Engineer: The target is KEOPS complex subunit Pcc1 from Halostagnicola: MSTARRTIDVDLRTDVDAEIPAEVPRVIALEIEYGDDSERTVHLNHGPEEWTFEFVRGQCTDRDPPTRTVPQWINEALRAVEAEIR

The starting antibody Fv, numbered sequentially along chains H: and L:, is: VH: EVQLVESGAEVKKPGASVKVSCKASGYTFTEYAMHWVRQAPGQRLEWMGWILPGDGVTKYSQKFQDRVTITRDTSASTAYMELSSLRSEDTAIYYCARNEGDLWDYSRNGWGSDFAYWGQGTLVTVSS VL: QSALTQPASVSGSPGQSITISCTGTSSDLDGSELVSWFQQHPGKAPKLMLYDVSKRPSGVSSRFSGSKSGNTASLTISGLQAEDEADYYCSSVTEDEPTVFGGGTKLTVL

The two are predicted to dock like this:
Amino acid sequence: MSTARRTIDVDLRTDVDAEIPAEVPRVIALEIEYGDDSERTVHLNHGPEEWTFEFVRGQCTDRDPPTRTVPQWINEALRAVEAEIR
Amino acid sequence: EVQLVESGAEVKKPGASVKVSCKASGYTFTEYAMHWVRQAPGQRLEWMGWILPGDGVTKYSQKFQDRVTITRDTSASTAYMELSSLRSEDTAIYYCARNEGDLWDYSRNGWGSDFAYWGQGTLVTVSS
Amino acid sequence: QSALTQPASVSGSPGQSITISCTGTSSDLDGSELVSWFQQHPGKAPKLMLYDVSKRPSGVSSRFSGSKSGNTASLTISGLQAEDEADYYCSSVTEDEPTVFGGGTKLTVL
């Protein structure tokens, strides 16, 4: 299946309400893959860490890594691109 | 207040199926994952699977995936767990459980075990 | 495969502190931040005491605290009271399973 990809920059100091750790860059890039049947995959890199979130019609169904809590600033960054995840 | 009310106790023969219901109230049913967990007498808790009620997406424990089906009726705010091909070792109390956090916390998409709310439990006895 | 090991029993006297451990069979807890603890009295559903290693739900006494170091999580109960006598289960997310429970620990208050 073919997928479209887009990269959206989120300005964490203006686009989110959560406290941002000092080591987090001001702007992060979210790479969004647009799959079939309203499937979306969002990739986010922060330092050596790589996060992936899978969505079906706006509901998160899986993530990687699965064993860590998702920091609130990441939750809010994903909220800033909510229209693309739907 | 959040409440999870399960259907009544069941007695089944080996080879039969059982379907347990869990009616939710006091919150928006589609905003939280629902889990099923069982406990055989004197044994540890066993996670069976979850459902995301909005779209009905499910994930099952590897142990139960061939025999368990989890469904829901959003208009009734009710989740269901059906276990087929029952054996005597399936005698247990079956619980539905809901996460503390809603699905907007992406830690809570079925991968967290913060089960803050539980049904009262449904005893299923499998005997010949 | 994935399993969480707890001591079968622990005991303490009223007013004392006790700690219950939860250890992964391999590196199952190493790196996991999604550890929960449940209290279960006989005939009752489990009650969530801690989640995400150390967070307390509303209404849970600050006498219950949690920590994790490497592959071992710990529940500490300070100021033991008679009503703390119950079974305690840990749980975690592993790479392979959304939820795995420990075998349980019976706490006796003497």

Analyst: Every structure and binding outcome here is predicted, not measured.

Engineer: The first trial pairs H:G54T with L:E33L. H:Gly54 grazes target Gln59; L:Glu33 salt-bridges target Arg68 and hydrogen-bonds Thr67 and Thr69. Does the variant gain or lose predicted affinity?

Analyst: It loses predicted affinity. H:Thr54 hydrogen-bonds Gln59, but L:Leu33 merely rests against Thr69. The lost polar contacts probably outweigh the new one.

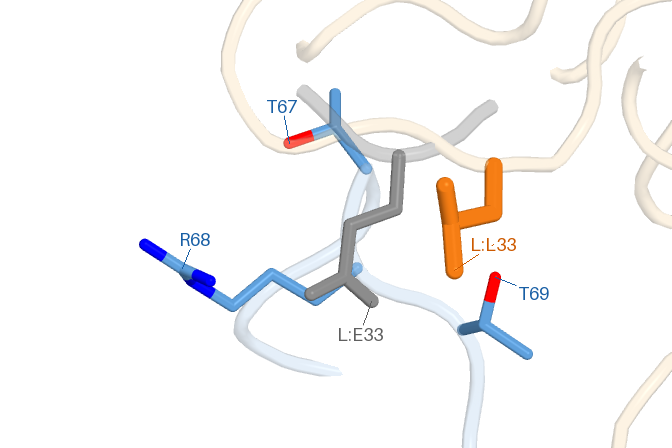
L:E33L beside Thr67, Arg68 and Thr69, with the old side chain gray, the new orange and target residues blue. In every panel, a dashed line is a polar contact in that particular model; the discussion ignores those that don't recur across predictions.

Engineer: H:Asp105 hydrogen-bonds Asn75 on the target's helix. Could H:D105E, with L:E33S at that salt bridge, boost modelled binding?

Analyst: No, it is predicted to weaken binding sharply. No reliable pose emerges, so contacts cannot explain why.

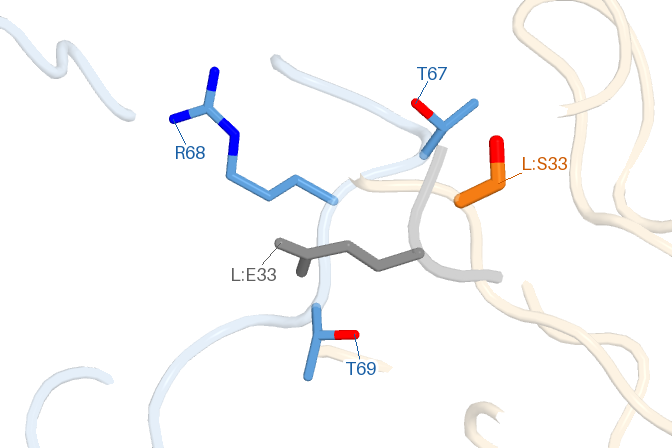
L:E33S beside Thr67, Arg68 and Thr69.

Engineer: H:Tyr106, in CDR-H3, nestles among Phe53, Phe55, Cys60, Val70, Asn75 and Leu78; L:Gly31 skims Thr67 and Arg68. How does binding shift with H:Y106R and L:G31L?

Analyst: Predicted binding shifts downward. H:Arg106 only brushes Asn75, and L:Leu31 finds no stable partner. A charge probably suits this largely hydrophobic patch poorly.

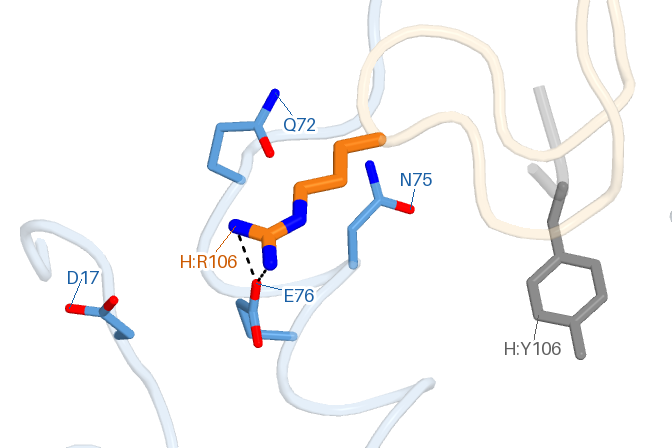
H:Y106R near Asp17, Gln72, Asn75 and Glu76, with the old binder overlaid on the new pose.

Engineer: H:Trp104 lies against Arg79 and Glu82. Any penalty from H:W104N, with H:Y106V in that hydrophobic patch?

Analyst: None predicted, and no bonus either, so the parent sequence stays. H:Val106 contacts Phe55, Leu78 and Arg79, while H:Asn104 hardly reaches Arg79. Retained hydrophobic packing and a new H:Asp105 salt bridge to Arg79 may offset the lost rings.

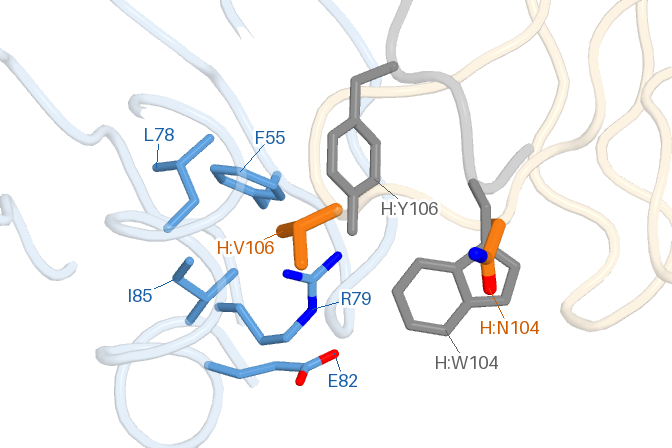
H:Y106V and H:W104N near Phe55, Leu78, Arg79 and Glu82, with the old binder overlaid on the new pose.

Engineer: H:Leu103 grazes Gln59, and L:Glu33 holds the target's Thr67–Thr69 loop. Classify H:L103I with L:E33D as affinity-enhancing, affinity-reducing or neutral in the prediction.

Analyst: Affinity-enhancing, as modelled; both substitutions enter the parent sequence. H:Ile103 still grazes Gln59. L:Asp33 loses the salt bridge but keeps its backbone bond to Thr67 and packs against Arg68 and Thr69, while L:Ser32 gains a hydrogen bond. The shorter acid may seat CDR-L1 better, though neither substitution is isolated.

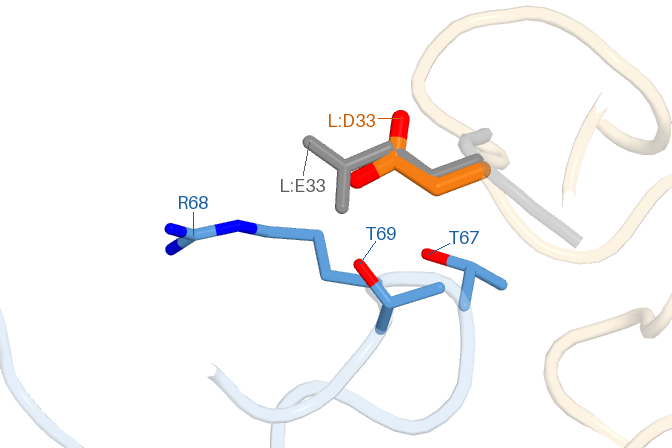
L:E33D beside Thr67, Arg68 and Thr69.

Engineer: L:Ser32 now hydrogen-bonds Thr67's backbone; L:Glu97 has no lasting contact. Is L:S32N with L:E97S expected to gain or lose affinity?

Analyst: It loses computed affinity. L:Asn32 touches Thr67 without that bond, and L:Ser97 stays unengaged. Either the missing bond or the removed charge could matter.

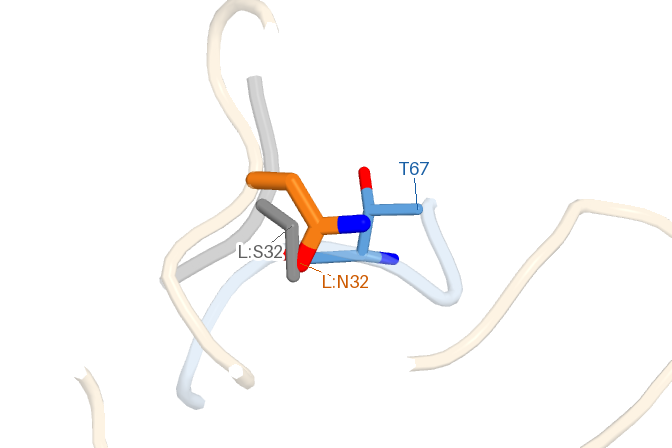
L:S32N beside Thr67.

Engineer: H:Trp104 leans on Arg79, and L:Leu34 lines Thr67, Arg68 and Thr69. Could H:W104N with L:L34R boost computed binding?

Analyst: No, it is predicted to reduce binding. Both keep those contacts, and H:Asn104 adds a backbone bond to Arg79, but L:Arg34 approaches Arg63, suggesting charge repulsion.

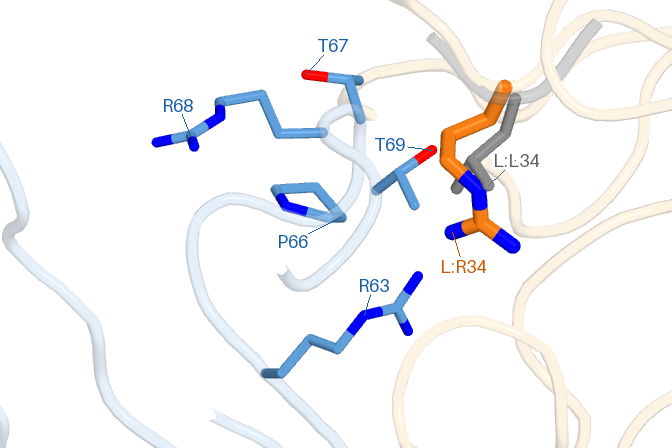
L:L34R beside Arg63 and Pro66–Thr69.

Engineer: H:Ile103 skims Gln59, while L:Asp33 sits against Thr67–Thr69. How does binding shift with H:I103R and L:D33N?

Analyst: Steeply downward in the prediction, with no dependable pose. Both substitutions make the binder more positive, which may be unwelcome at this arginine-rich site.

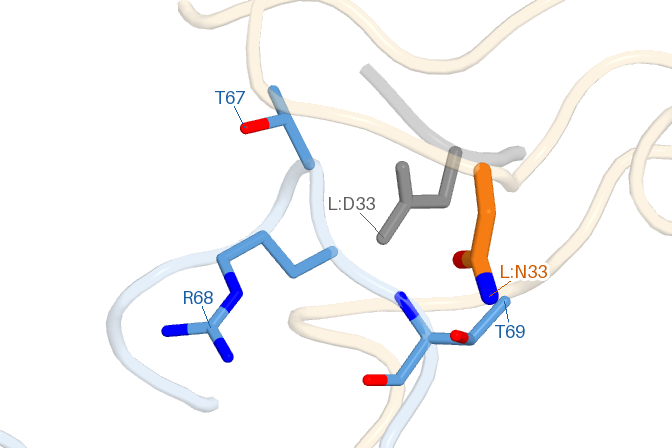
L:D33N beside Thr67, Arg68 and Thr69, with the variant overlaid on the earlier pose.

Engineer: L:Ser32 bonds to Thr67, and L:Leu34 covers Thr67–Thr69. Any penalty from L:S32D with L:L34M?

Analyst: Yes, a large predicted penalty. L:Asp32 loses the hydrogen bond, L:Met34 loses Arg68, and H:Ser107 no longer bonds Val70's backbone. Together they probably loosen the hold on this loop.

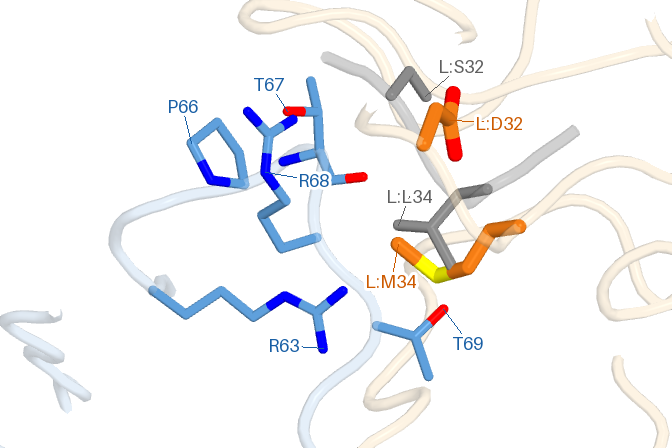
L:L34M and L:S32D beside Arg63 and Pro66–Thr69.

Engineer: H:Tyr106 fills the hydrophobic patch; L:Glu95 rests on Pro66, near the like-charged Asp64. How would you classify H:Y106Q with L:E95V?

Analyst: Affinity-reducing, by prediction. H:Gln106 keeps the backbone bonds but loses Phe55 and Leu78, and L:Val95 only brushes Pro66 and Thr67. Poorer packing seemingly outweighs any relief from repulsion.

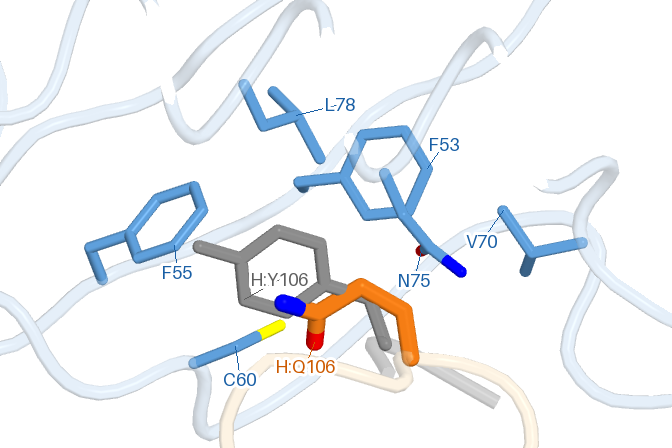
H:Y106Q among Phe53, Phe55, Cys60, Val70, Asn75 and Leu78.

Engineer: H:Asp55, in CDR-H2, salt-bridges Arg57 and contacts Gln59; L:Ser32 bonds to Thr67. Does H:D55I with L:S32N gain or lose modelled affinity?

Analyst: It gains predicted affinity and becomes the parent sequence. H:Ile55 packs across Val56, Arg57 and Gln59, its backbone bonding Arg57, while L:Asn32 rests on Thr67. Since L:S32N earlier featured in a losing pair, isoleucine's broader nonpolar contact is the likelier cause, though unproven.

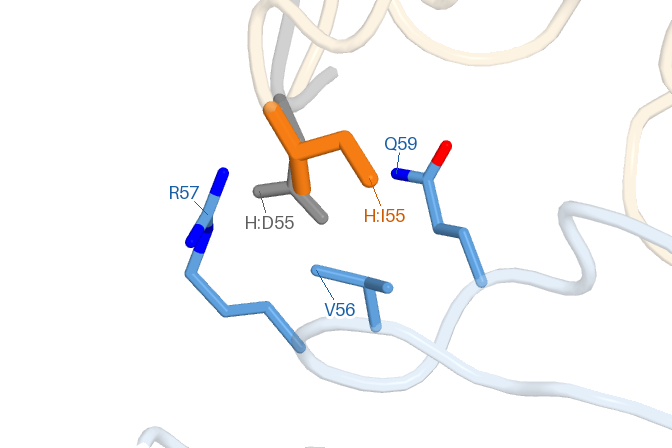
H:D55I beside Val56, Arg57 and Gln59.

Engineer: L:Asn32 meets Thr67, and L:Glu95 meets Pro66. Could L:N32H with L:E95V boost predicted binding?

Analyst: No, it is expected to weaken binding. L:His32 spreads across Thr67–Thr69, but L:Val95 scarcely reaches Pro66, and CDR-H3 loses hydrogen bonds to Val70 and Asn75. Those losses may exceed the local gain.

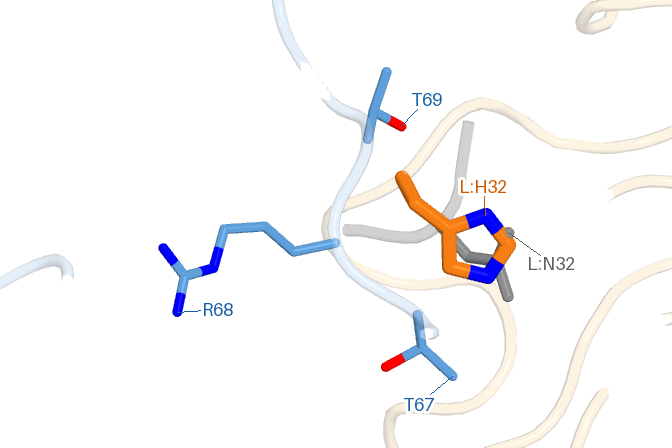
L:N32H beside Thr67, Arg68 and Thr69, with the old binder overlaid on the new pose.

Engineer: H:Asp105 now only grazes Asn75; L:Asp33 bonds the Thr67 and Thr69 backbones and contacts Arg68. How does binding shift with H:D105F and L:D33L?

Analyst: Computed binding shifts far downward. H:Phe105 makes a backbone bond to Asn75, but L:Leu33 retains only the Thr67 bond. Leucine again seems a poor match for this polar loop, although phenylalanine may share the blame.

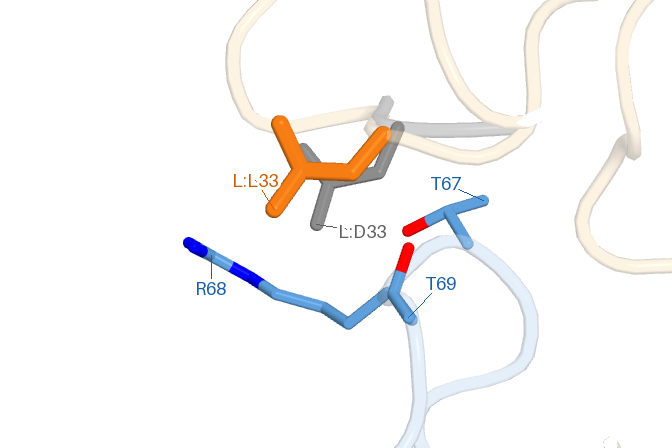
L:D33L beside Thr67, Arg68 and Thr69.

Engineer: H:Asp102 has no consistent partner, and H:Trp111 lies on Arg63 and Pro66. Any penalty from H:D102S with H:W111L?

Analyst: None expected, and no bonus, so neither is kept. H:Leu111 packs against Thr61 instead, and neighbouring CDR-H3 residues trade hydrogen bonds. Gains and losses plausibly cancel.

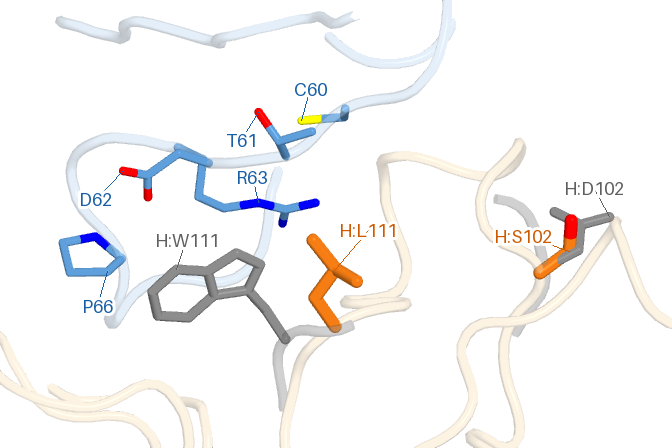
H:W111L and H:D102S with Cys60–Arg63 and Pro66.

Engineer: H:Trp50 skims Thr61; H:Ser107 touches Thr69 and hydrogen-bonds Arg63 and Val70. How would you classify H:W50T with H:S107W?

Analyst: Affinity-reducing, as computed. H:Thr50 makes no lasting contact, and H:Trp107 presses on Val70 without either bond. Its bulk may displace H:Tyr106, which loses packing against Cys60 and Asn75.

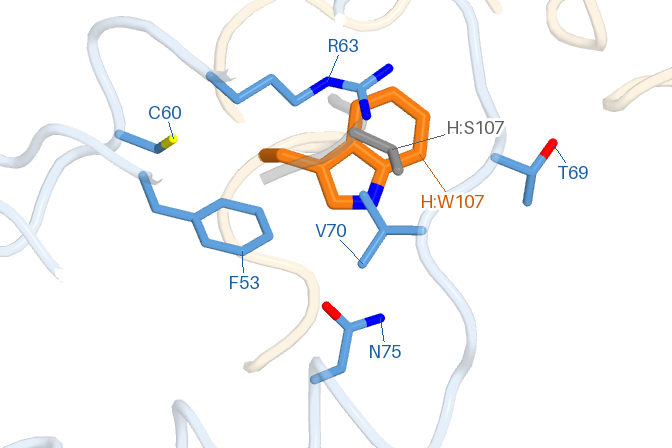
H:S107W near Phe53, Cys60, Arg63, Thr69, Val70 and Asn75, with the old binder overlaid on the new pose.

Engineer: Which design is best overall?

Analyst: The one carrying H:D55I, H:L103I, L:S32N and L:E33D, with a confidently modelled interface and far better predicted binding than the start: VH: EVQLVESGAEVKKPGASVKVSCKASGYTFTEYAMHWVRQAPGQRLEWMGWILPGIGVTKYSQKFQDRVTITRDTSASTAYMELSSLRSEDTAIYYCARNEGDIWDYSRNGWGSDFAYWGQGTLVTVSS VL: QSALTQPASVSGSPGQSITISCTGTSSDLDGNDLVSWFQQHPGKAPKLMLYDVSKRPSGVSSRFSGSKSGNTASLTISGLQAEDEADYYCSSVTEDEPTVFGGGTKLTVL

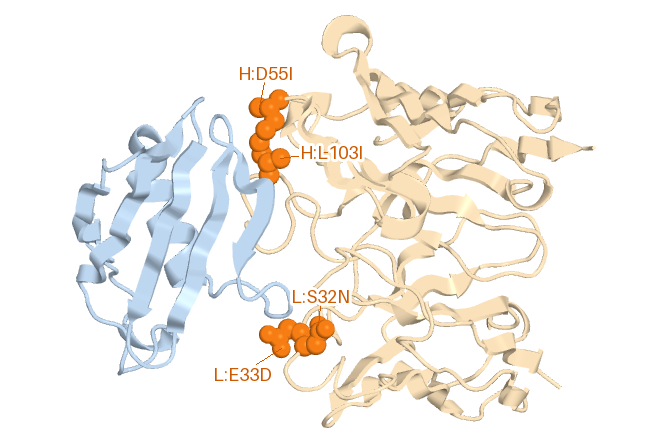
The final complex, with the target pale blue, the binder pale orange and the changed side chains as orange spheres.

Engineer: What does this target want from a binder?

Analyst: Substitutions come in pairs throughout, so individual preferences are inferences. The predictions favor hydrophobic packing from H:106 against Phe55 and Leu78: tyrosine, or possibly valine, rather than arginine or glutamine. Next to it, they favor a small hydrogen-bonding serine at H:107, and in CDR-H2, isoleucine at H:55 against Val56, Arg57 and Gln59. The tryptophans at H:104 and H:111 add contact but appear replaceable in some combinations.

Along the target's Pro66–Thr69 loop, they favor an acid at L:33, preferably aspartate, flanked by serine or asparagine at L:32 and leucine at L:34, with L:Glu95 against Pro66. They disfavor removing the L:33 acid, crowding H:107, or bringing new arginines to this already arginine-rich surface.